Fitting a nanobody to a winged helix-turn-helix protein

A protein surface that mixes hydrocarbon side chains with charged and polar ones poses a double problem. A binder must cover the nonpolar parts closely enough to displace water, yet find a partner for each polar group it buries along the way. Here that problem is set by a winged helix-turn-helix domain-containing protein from Parabacteroides, of which the sequence shown may be a single domain. The binder is a 125-residue nanobody, with three variable loops, CDR1 to CDR3, on a conserved framework.

Target sequence: MIQTEEKLEILKQLEKQSNDPDIHIFSPHLLFEKSTKTLKYNGETIKLTRQQQQLLVAFCNAPENTCSINDLCNLVWKGCTVEENTIQQAISRLNITLKPLGLYIQYEFKDSYKLMFIEN

Starting nanobody: QVQLVESGGGVVQPGRSLRLSCAASGSLSKFLIMGWYRQAPGKQRELVASINSVNYSTNYADSVKGRFTISRDNSKNTMYLQMNSLKPEDTAVYYCYALRLIGAYPSVENVELYWGQGTQVTVSS

Modelled complex:
């Protein structure tokens, strides 16, 4: 209980030190700037395609970093009808880039995907 | 399993300086934010200074701003607090802390919080 309050206080410190609510922090080494759609690892920009940027924006803005297939169609494919396999392939390609950084987009039941962070 | 060990405290006269060290048993790169709290007898613990690991932005309590400087040396896994122009009201036990992200985003469930044992700083004439 005291530990929980201490964590909340320190998390609030972290929020105060960021003047940019646009920043999604995964680790001290890895962050995503939502407005520029830029993924940075140790201060260096990771090359992403426009579609991959749009996918990361969708997941970083979603509650619990979880997006349904319908959400992804609307946000990334602009409401165009696409096959589920197209979405799965796009996520698989993005995971090739993300996995070395400790990120992974995982299929969840009920036709959803979740952005996970795996730290050693 | 991270261990934080403070050192550098002591007894000094007003106007003098001290440098506190906080040595970590592992890499500082694991922490989102680290810093110092202090607690005087009979008083609430208060934040003194903090530094985040993403862009090295710092925050200071108003009472120490301009006098204290937080810094870190990643090659030595050590954080420092340079305390200049010390005043009697700076007398307290100083604790270093560090917060590690262990999940997908910063939340109570996804962080681990570590504390040092504390080091005494006494400023008196």
């Amino acid at each position: 209980m005291i530990q929980t309050e201490e964590k909340l206080e320190i998390l609030k410190q972290l929020e105060k030190q960021s003047n940019d609510p646009d920043i999604h922090i995964f680790s001290p080494h890895l962050l995503f700037e939502k407005s520029t759609k830029t993924l940075k690892y140790n201060g260096e920009t990771i090359k992403l395609t426009r579609q991959q940027q749009q996918l990361l924006v969708a997941f970083c803005n979603a509650p619990e970093n979880t997006c349904s297939i319908n959400d992804l169609c609307n946000l990334v494919w602009k409401g165009c009808t696409v096959e589920e396999n197209t979405i799965q392939q796009a996520i698989s390609r993005l995971n090739i880039t993300l996995k070395p950084l400790g990120l992974y987009i995982q299929y969840e039941f009920k036709d959803s995907y979740k952005l996970m962070f795996i730290e050693n | 399993q991270v261990q934080l060990v403070e050192s550098g405290g002591g007894v000094v006269q007003p106007g003098r300086s001290l440098r506190l060290s906080c040595a970590a048993s592992g890499s500082l790169s694991k922490f989102l934010i680290m810093g110092w709290y202090r607690q005087a007898p009979g008083k609430q613990r208060e934040l003194v200074a903090s530094i985040n690991s993403v862009n090295y932005s710092t925050n200071y309590a108003d009472s120490v701003k301009g006098r204290f400087t937080i810094s870190r040396d990643n090659s030595k896994n050590t954080m420092y607090l340079q305390m200049n122009s010390l005043k009697p009201e700076d007398t307290a036990v100083y604790y270093c802390y560090a917060l590690r992200l262990i999940g997908a985003y910063p939340s109570v469930e996804n962080v681990e919080l570590y504390w040092g044992q504390g080091t005494q700083v006494t400023v008196s004439s």

Residues are numbered sequentially along each chain, without an antibody numbering scheme. All structures and effects on binding described here are computed by a prediction model, and none is measured in the laboratory. At each step a script changes the parent sequence, meaning the best design so far, and the variant is compared with that parent. The starting nanobody has no reliable modelled position on the target.

The first step, L113E in the binder's CDR3, is predicted to be harmful. It exchanges a branched hydrocarbon for a carboxylate, which is costly to remove from water unless it finds a partner. Neither version docks convincingly, however, so the loss cannot be traced to a contact. Leucine is retained.

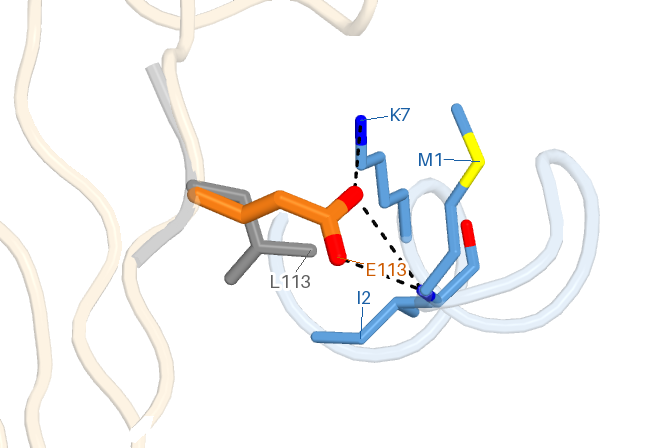
L113E near target Met1, Ile2 and Lys7, with the old binder laid onto the new pose, the old side chain in gray, the new one in orange and target residues in blue. Here and below, any dashes link polar atoms that lie close in one sampled model; the text follows the consensus of the predictions, so the two can differ.

K30D, in CDR1, scores about level with the parent sequence. A long, positive side chain becomes a short, negative one, but the nanobody's placement is uncertain both before and after, so the tie says little about which charge suits this position. The change is set aside.

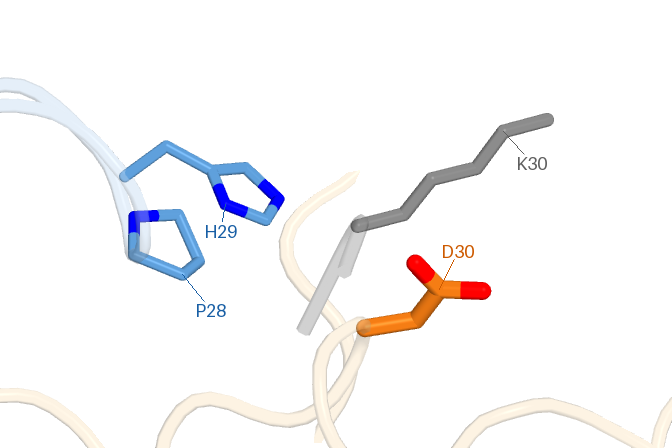
K30D beside target Pro28 and His29.

L99M, in CDR3, is predicted to be harmless, though it brings no gain. Methionine keeps the nonpolar character of leucine in a more flexible, unbranched chain. With no dependable complex in which to compare them, the parent stays as it is.

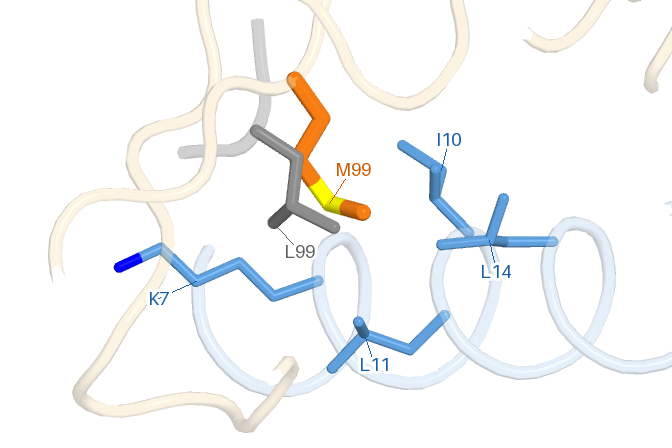
L99M with target Lys7, Ile10, Leu11 and Leu14.

With T58N in CDR2 and Y97L at the base of CDR3, predicted affinity is lower. The first change removes a branch close to the backbone, and the second an aromatic ring with its hydroxyl. The binding geometry remains unresolved, and either change could be responsible. Both are dropped.

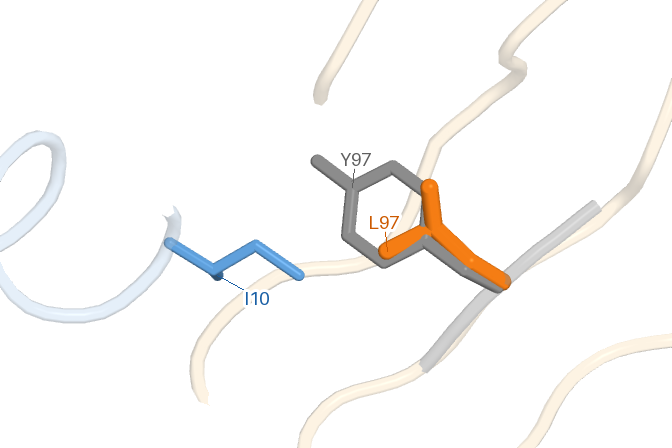
Y97L near target Ile10, with the old binder laid onto the new pose.

The pair S107G and L113F, both in CDR3, is also expected to hurt and is discarded. Glycine loosens the backbone, while phenylalanine adds rigid bulk. Both replacements of binder Leu113 have now appeared in lower-scoring variants, but this one is not isolated, and no trustworthy contacts explain it.

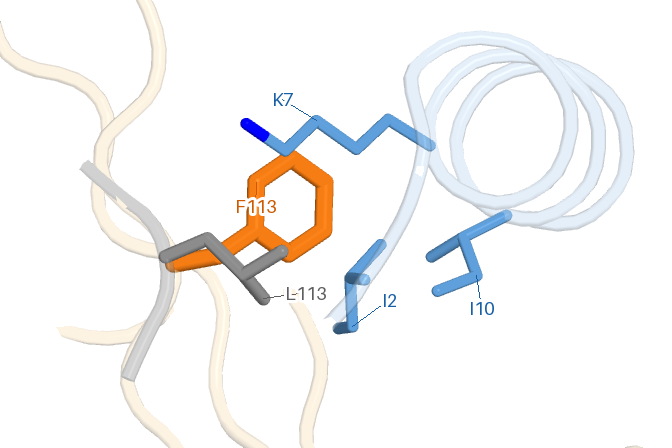
L113F near target Ile2, Lys7 and Ile10, with the old binder laid onto the new pose.

L32P in CDR1, together with V111L in CDR3, scores below the parent sequence. Proline restricts the backbone and removes an amide hydrogen, whereas leucine is a modest enlargement of valine. The proline is chemically the more drastic change, but the model still cannot place the binder and the two effects are not separable. Neither is kept.

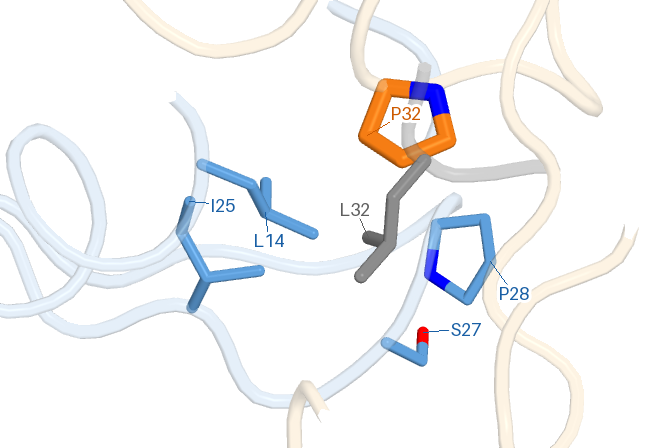
L32P with target Leu14, Ile25, Ser27 and Pro28.

F31M, in CDR1, leaves predicted affinity essentially unchanged. An aromatic ring gives way to a flexible nonpolar chain, and the complex is as poorly defined as before. The starting sequence remains the parent.

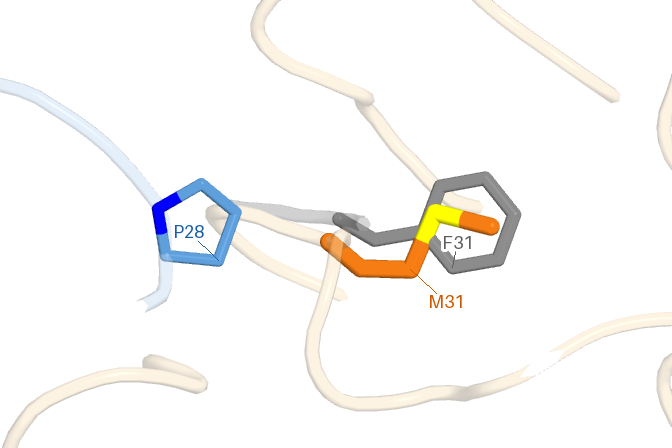
F31M near target Pro28.

N52I, in CDR2, is predicted to be helpful and becomes the parent sequence. The asparagine version has no interpretable contacts, but the nanobody now takes up a defined position, with its Ile52 resting against Leu14 and Gln17 on a target helix. Isoleucine is close to asparagine in size and has no polar side-chain atoms to satisfy. It plausibly suits a spot formed by a leucine and the hydrocarbon stem of a glutamine, where an amide would give up water for little return.

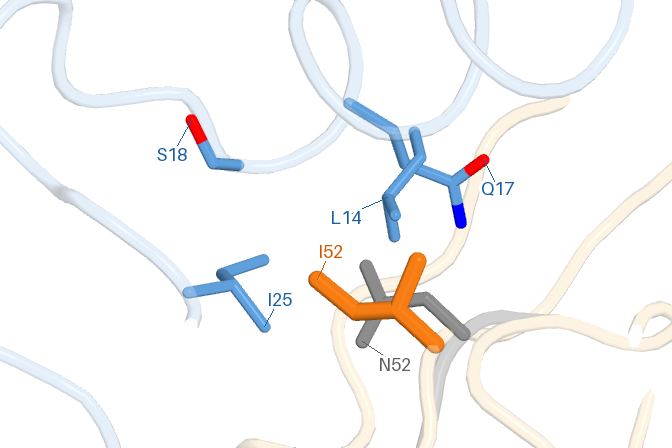
N52I with target Leu14, Gln17, Ser18 and Ile25.

The neighbouring change S53N scores far above this new parent and is carried forward. Binder Ser53 already lies against Pro28 in a target loop. Asparagine preserves that contact and adds a hydrogen bond to the proline's backbone. Since proline has no backbone amide hydrogen, its carbonyl is the available partner, and the longer asparagine probably reaches it where serine does not. Binder Tyr105, in CDR3, also comes to rest on target Glu64 and Lys114, so the large gain may reflect better seating of the whole nanobody as well as the local bond.

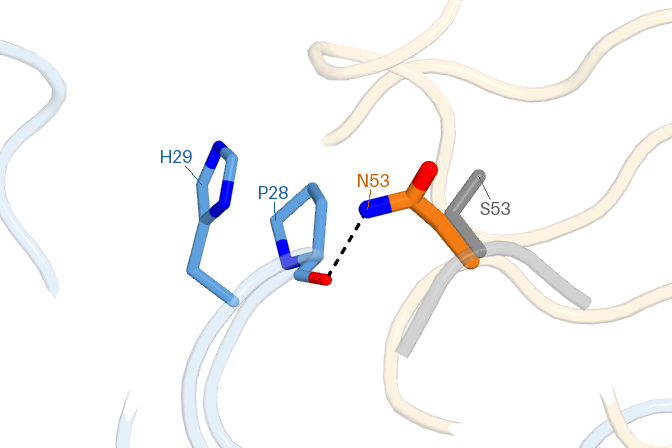
S53N beside target Pro28 and His29.

L99M, tried again on the current parent, is predicted to be strongly harmful and is rejected. Methionine contacts target Ile10 and Leu11 just as leucine does, and the visible losses lie elsewhere. The backbone of binder Ser29 loses its hydrogen bond to target His29, while binder Val54 loses both its packing against target Ile25 and its backbone bond with target Pro28. One interpretation is that the shape of leucine sets the binder at an angle that lets CDR1 and CDR2 engage. This would also fit the earlier tie, when there was no settled interface to disturb.

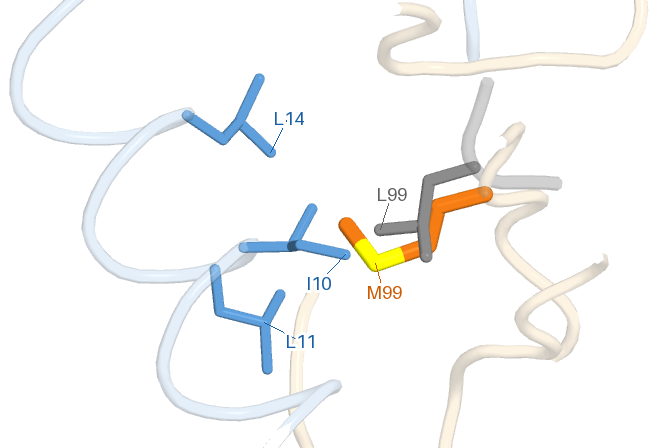
L99M against target Ile10, Leu11 and Leu14.

N59G, at the end of CDR2, is inferior by the score. Binder Asn59 lies against target Gln17, whereas glycine, lacking a side chain, only grazes Gln13 and Gln17. Binder Ile33 and Leu47 gain contacts with target Ile10 and Glu9 respectively, but framework Trp115 loses its hydrogen bond to target Glu6. Removing the side chain seems to let the binder shift along the helix at a net cost. Asparagine stays.

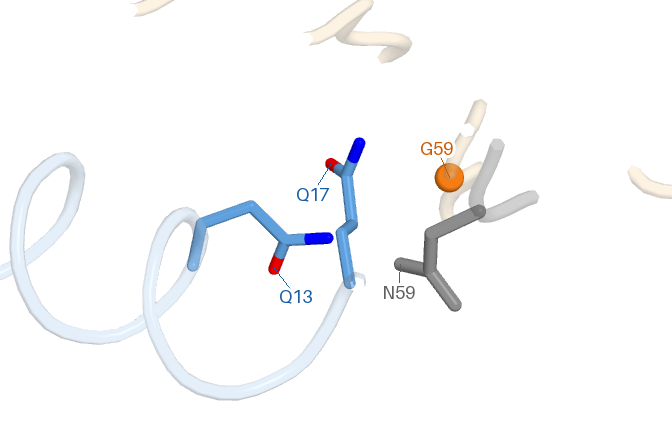
N59G near target Gln13 and Gln17.

For S50N in CDR2 combined with L101M in CDR3, predicted affinity is lower, and neither change is adopted. Locally, both add contacts. Binder Ser50 hydrogen-bonds to target Gln17, and asparagine reaches Gln13 as well, as do binder Tyr37 and Tyr97 in this variant. Methionine keeps the leucine's contacts with target Ser27 and Phe117 and extends to Phe26 and Pro28. However, binder Arg100 loses its salt bridge to target Glu119, and binder Val111 leaves target Leu11. These losses may outweigh the new hydrogen bonds, which largely replace bonds to water, though the blame cannot be assigned to either change.

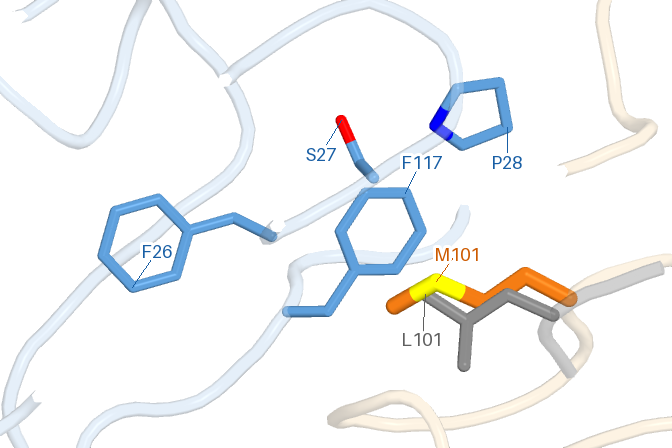
L101M with target Phe26, Ser27, Pro28 and Phe117.

G103E and P106I, both in CDR3, are together expected to help, and both enter the parent sequence. Binder residue 103 only brushes target Phe117, whether it is glycine or glutamate. Binder Pro106 makes glancing contact with target Leu11 and Ile25, while isoleucine sits firmly against Ile25 on a target strand. The gain comes despite binder Leu101 leaving target Ser27 and binder Ala104 leaving target Met116. Closer nonpolar packing is a reasonable explanation, but removing a glycine and a proline also alters the loop's flexibility, and neither change is tested alone.

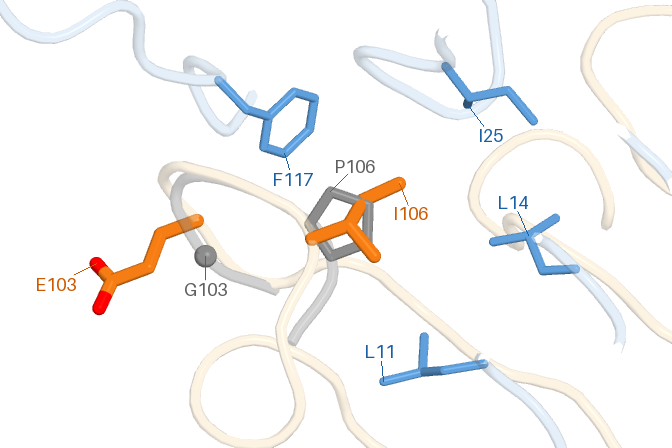
P106I and G103E with target Leu11, Leu14, Ile25 and Phe117.

Repeating K30D on this parent is predicted to be harmful, so lysine is kept. Both side chains have only marginal contact with target Pro28. Elsewhere, binder Ser57 gains a hydrogen bond to the backbone of target Gln17, and binder Tyr37 stops packing against target Glu9. The local contacts do not explain the result. As with L99M, a tie obtained before the binder had a defined position proves a poor guide.

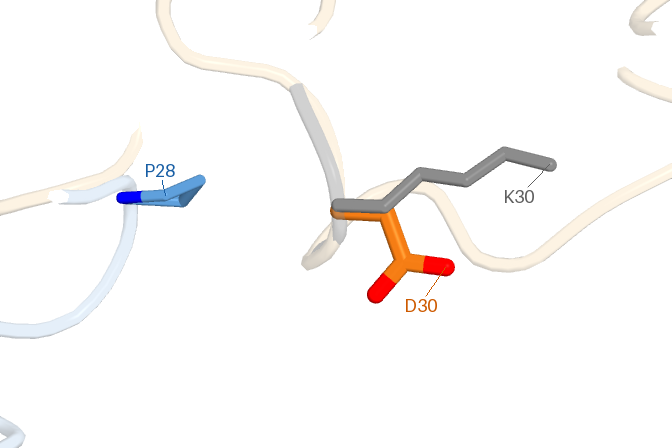
K30D near target Pro28.

T58I in CDR2 with Y105K in CDR3 scores far below the parent sequence and is not retained. Binder residue 58 hardly reaches target Gln17 in either form. Lysine replaces the tyrosine's packing on target Glu64 with a salt bridge, which looks attractive in isolation. Binder Ser57, Leu101 and Ala104 also gain contacts with the target's Gln17 backbone, Ser27 and Phe117 respectively. Yet binder Arg100 loses its salt bridge to target Glu119, Leu101 comes off Phe117, and Ala104 loses its backbone hydrogen bond with Phe117. The new ion pair may draw CDR3 out of register with the target strand, although a contribution from T58I cannot be excluded.

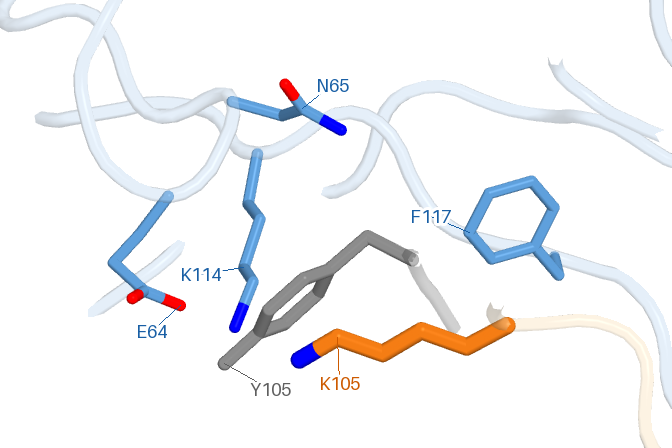
Y105K with target Glu64, Asn65, Lys114 and Phe117.

The best design overall carries N52I, S53N, G103E and P106I. It scores far above the starting nanobody, and its interface is modelled with confidence.

Final nanobody: QVQLVESGGGVVQPGRSLRLSCAASGSLSKFLIMGWYRQAPGKQRELVASIINVNYSTNYADSVKGRFTISRDNSKNTMYLQMNSLKPEDTAVYYCYALRLIEAYISVENVELYWGQGTQVTVSS

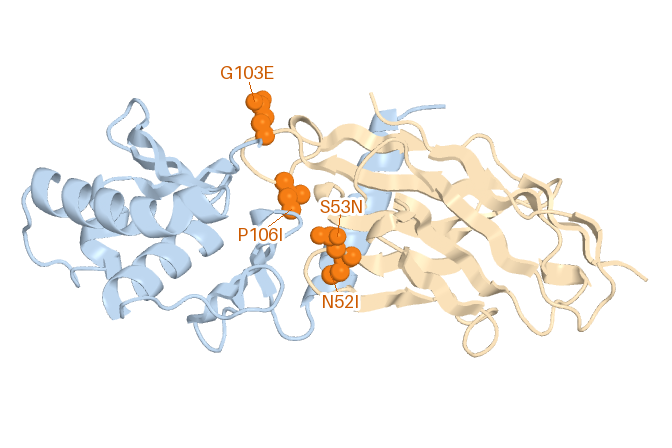
The whole final complex, with the target in pale blue, the binder in pale orange and the side chains that differ from the start as orange spheres.

The predictions favor a binder that covers the target's nonpolar helix and strand residues with well-fitted aliphatic side chains. Binder Ile52, Leu32 and Ile33 meet target Leu14, binder Leu99 covers Ile10 and Leu11, and binder Val54 and Ile106 meet Ile25. At the target's Pro28 loop, they favor a side chain able to hydrogen-bond to the backbone, as binder Asn53 does, supported by backbone bonds from binder Ser29 and Val54. The evidence from single changes is clearest for isoleucine at 52, asparagine at 53 and 59, and leucine at 99.

Polar partners complete the modelled interface. Binder Tyr37, Arg45 and Trp115 in the framework engage target Glu6 and Glu9 between them, and binder Ser50 and Asn59 meet Gln17. In CDR3, Leu113 lies along target Glu6, Lys7 and Ile10, Leu101 and the Ala104 backbone hold target Phe117, Tyr105 rests on Glu64, and Arg100 pairs with Glu119. The predictions argue against methionine at binder position 99, glycine at 59 and acidic residues at 30 or 113, the last judged only before the binder had a defined position. They also caution against gaining a hydrogen bond or ion pair at the expense of the contacts that tie CDR3 to target Phe117 and Glu119.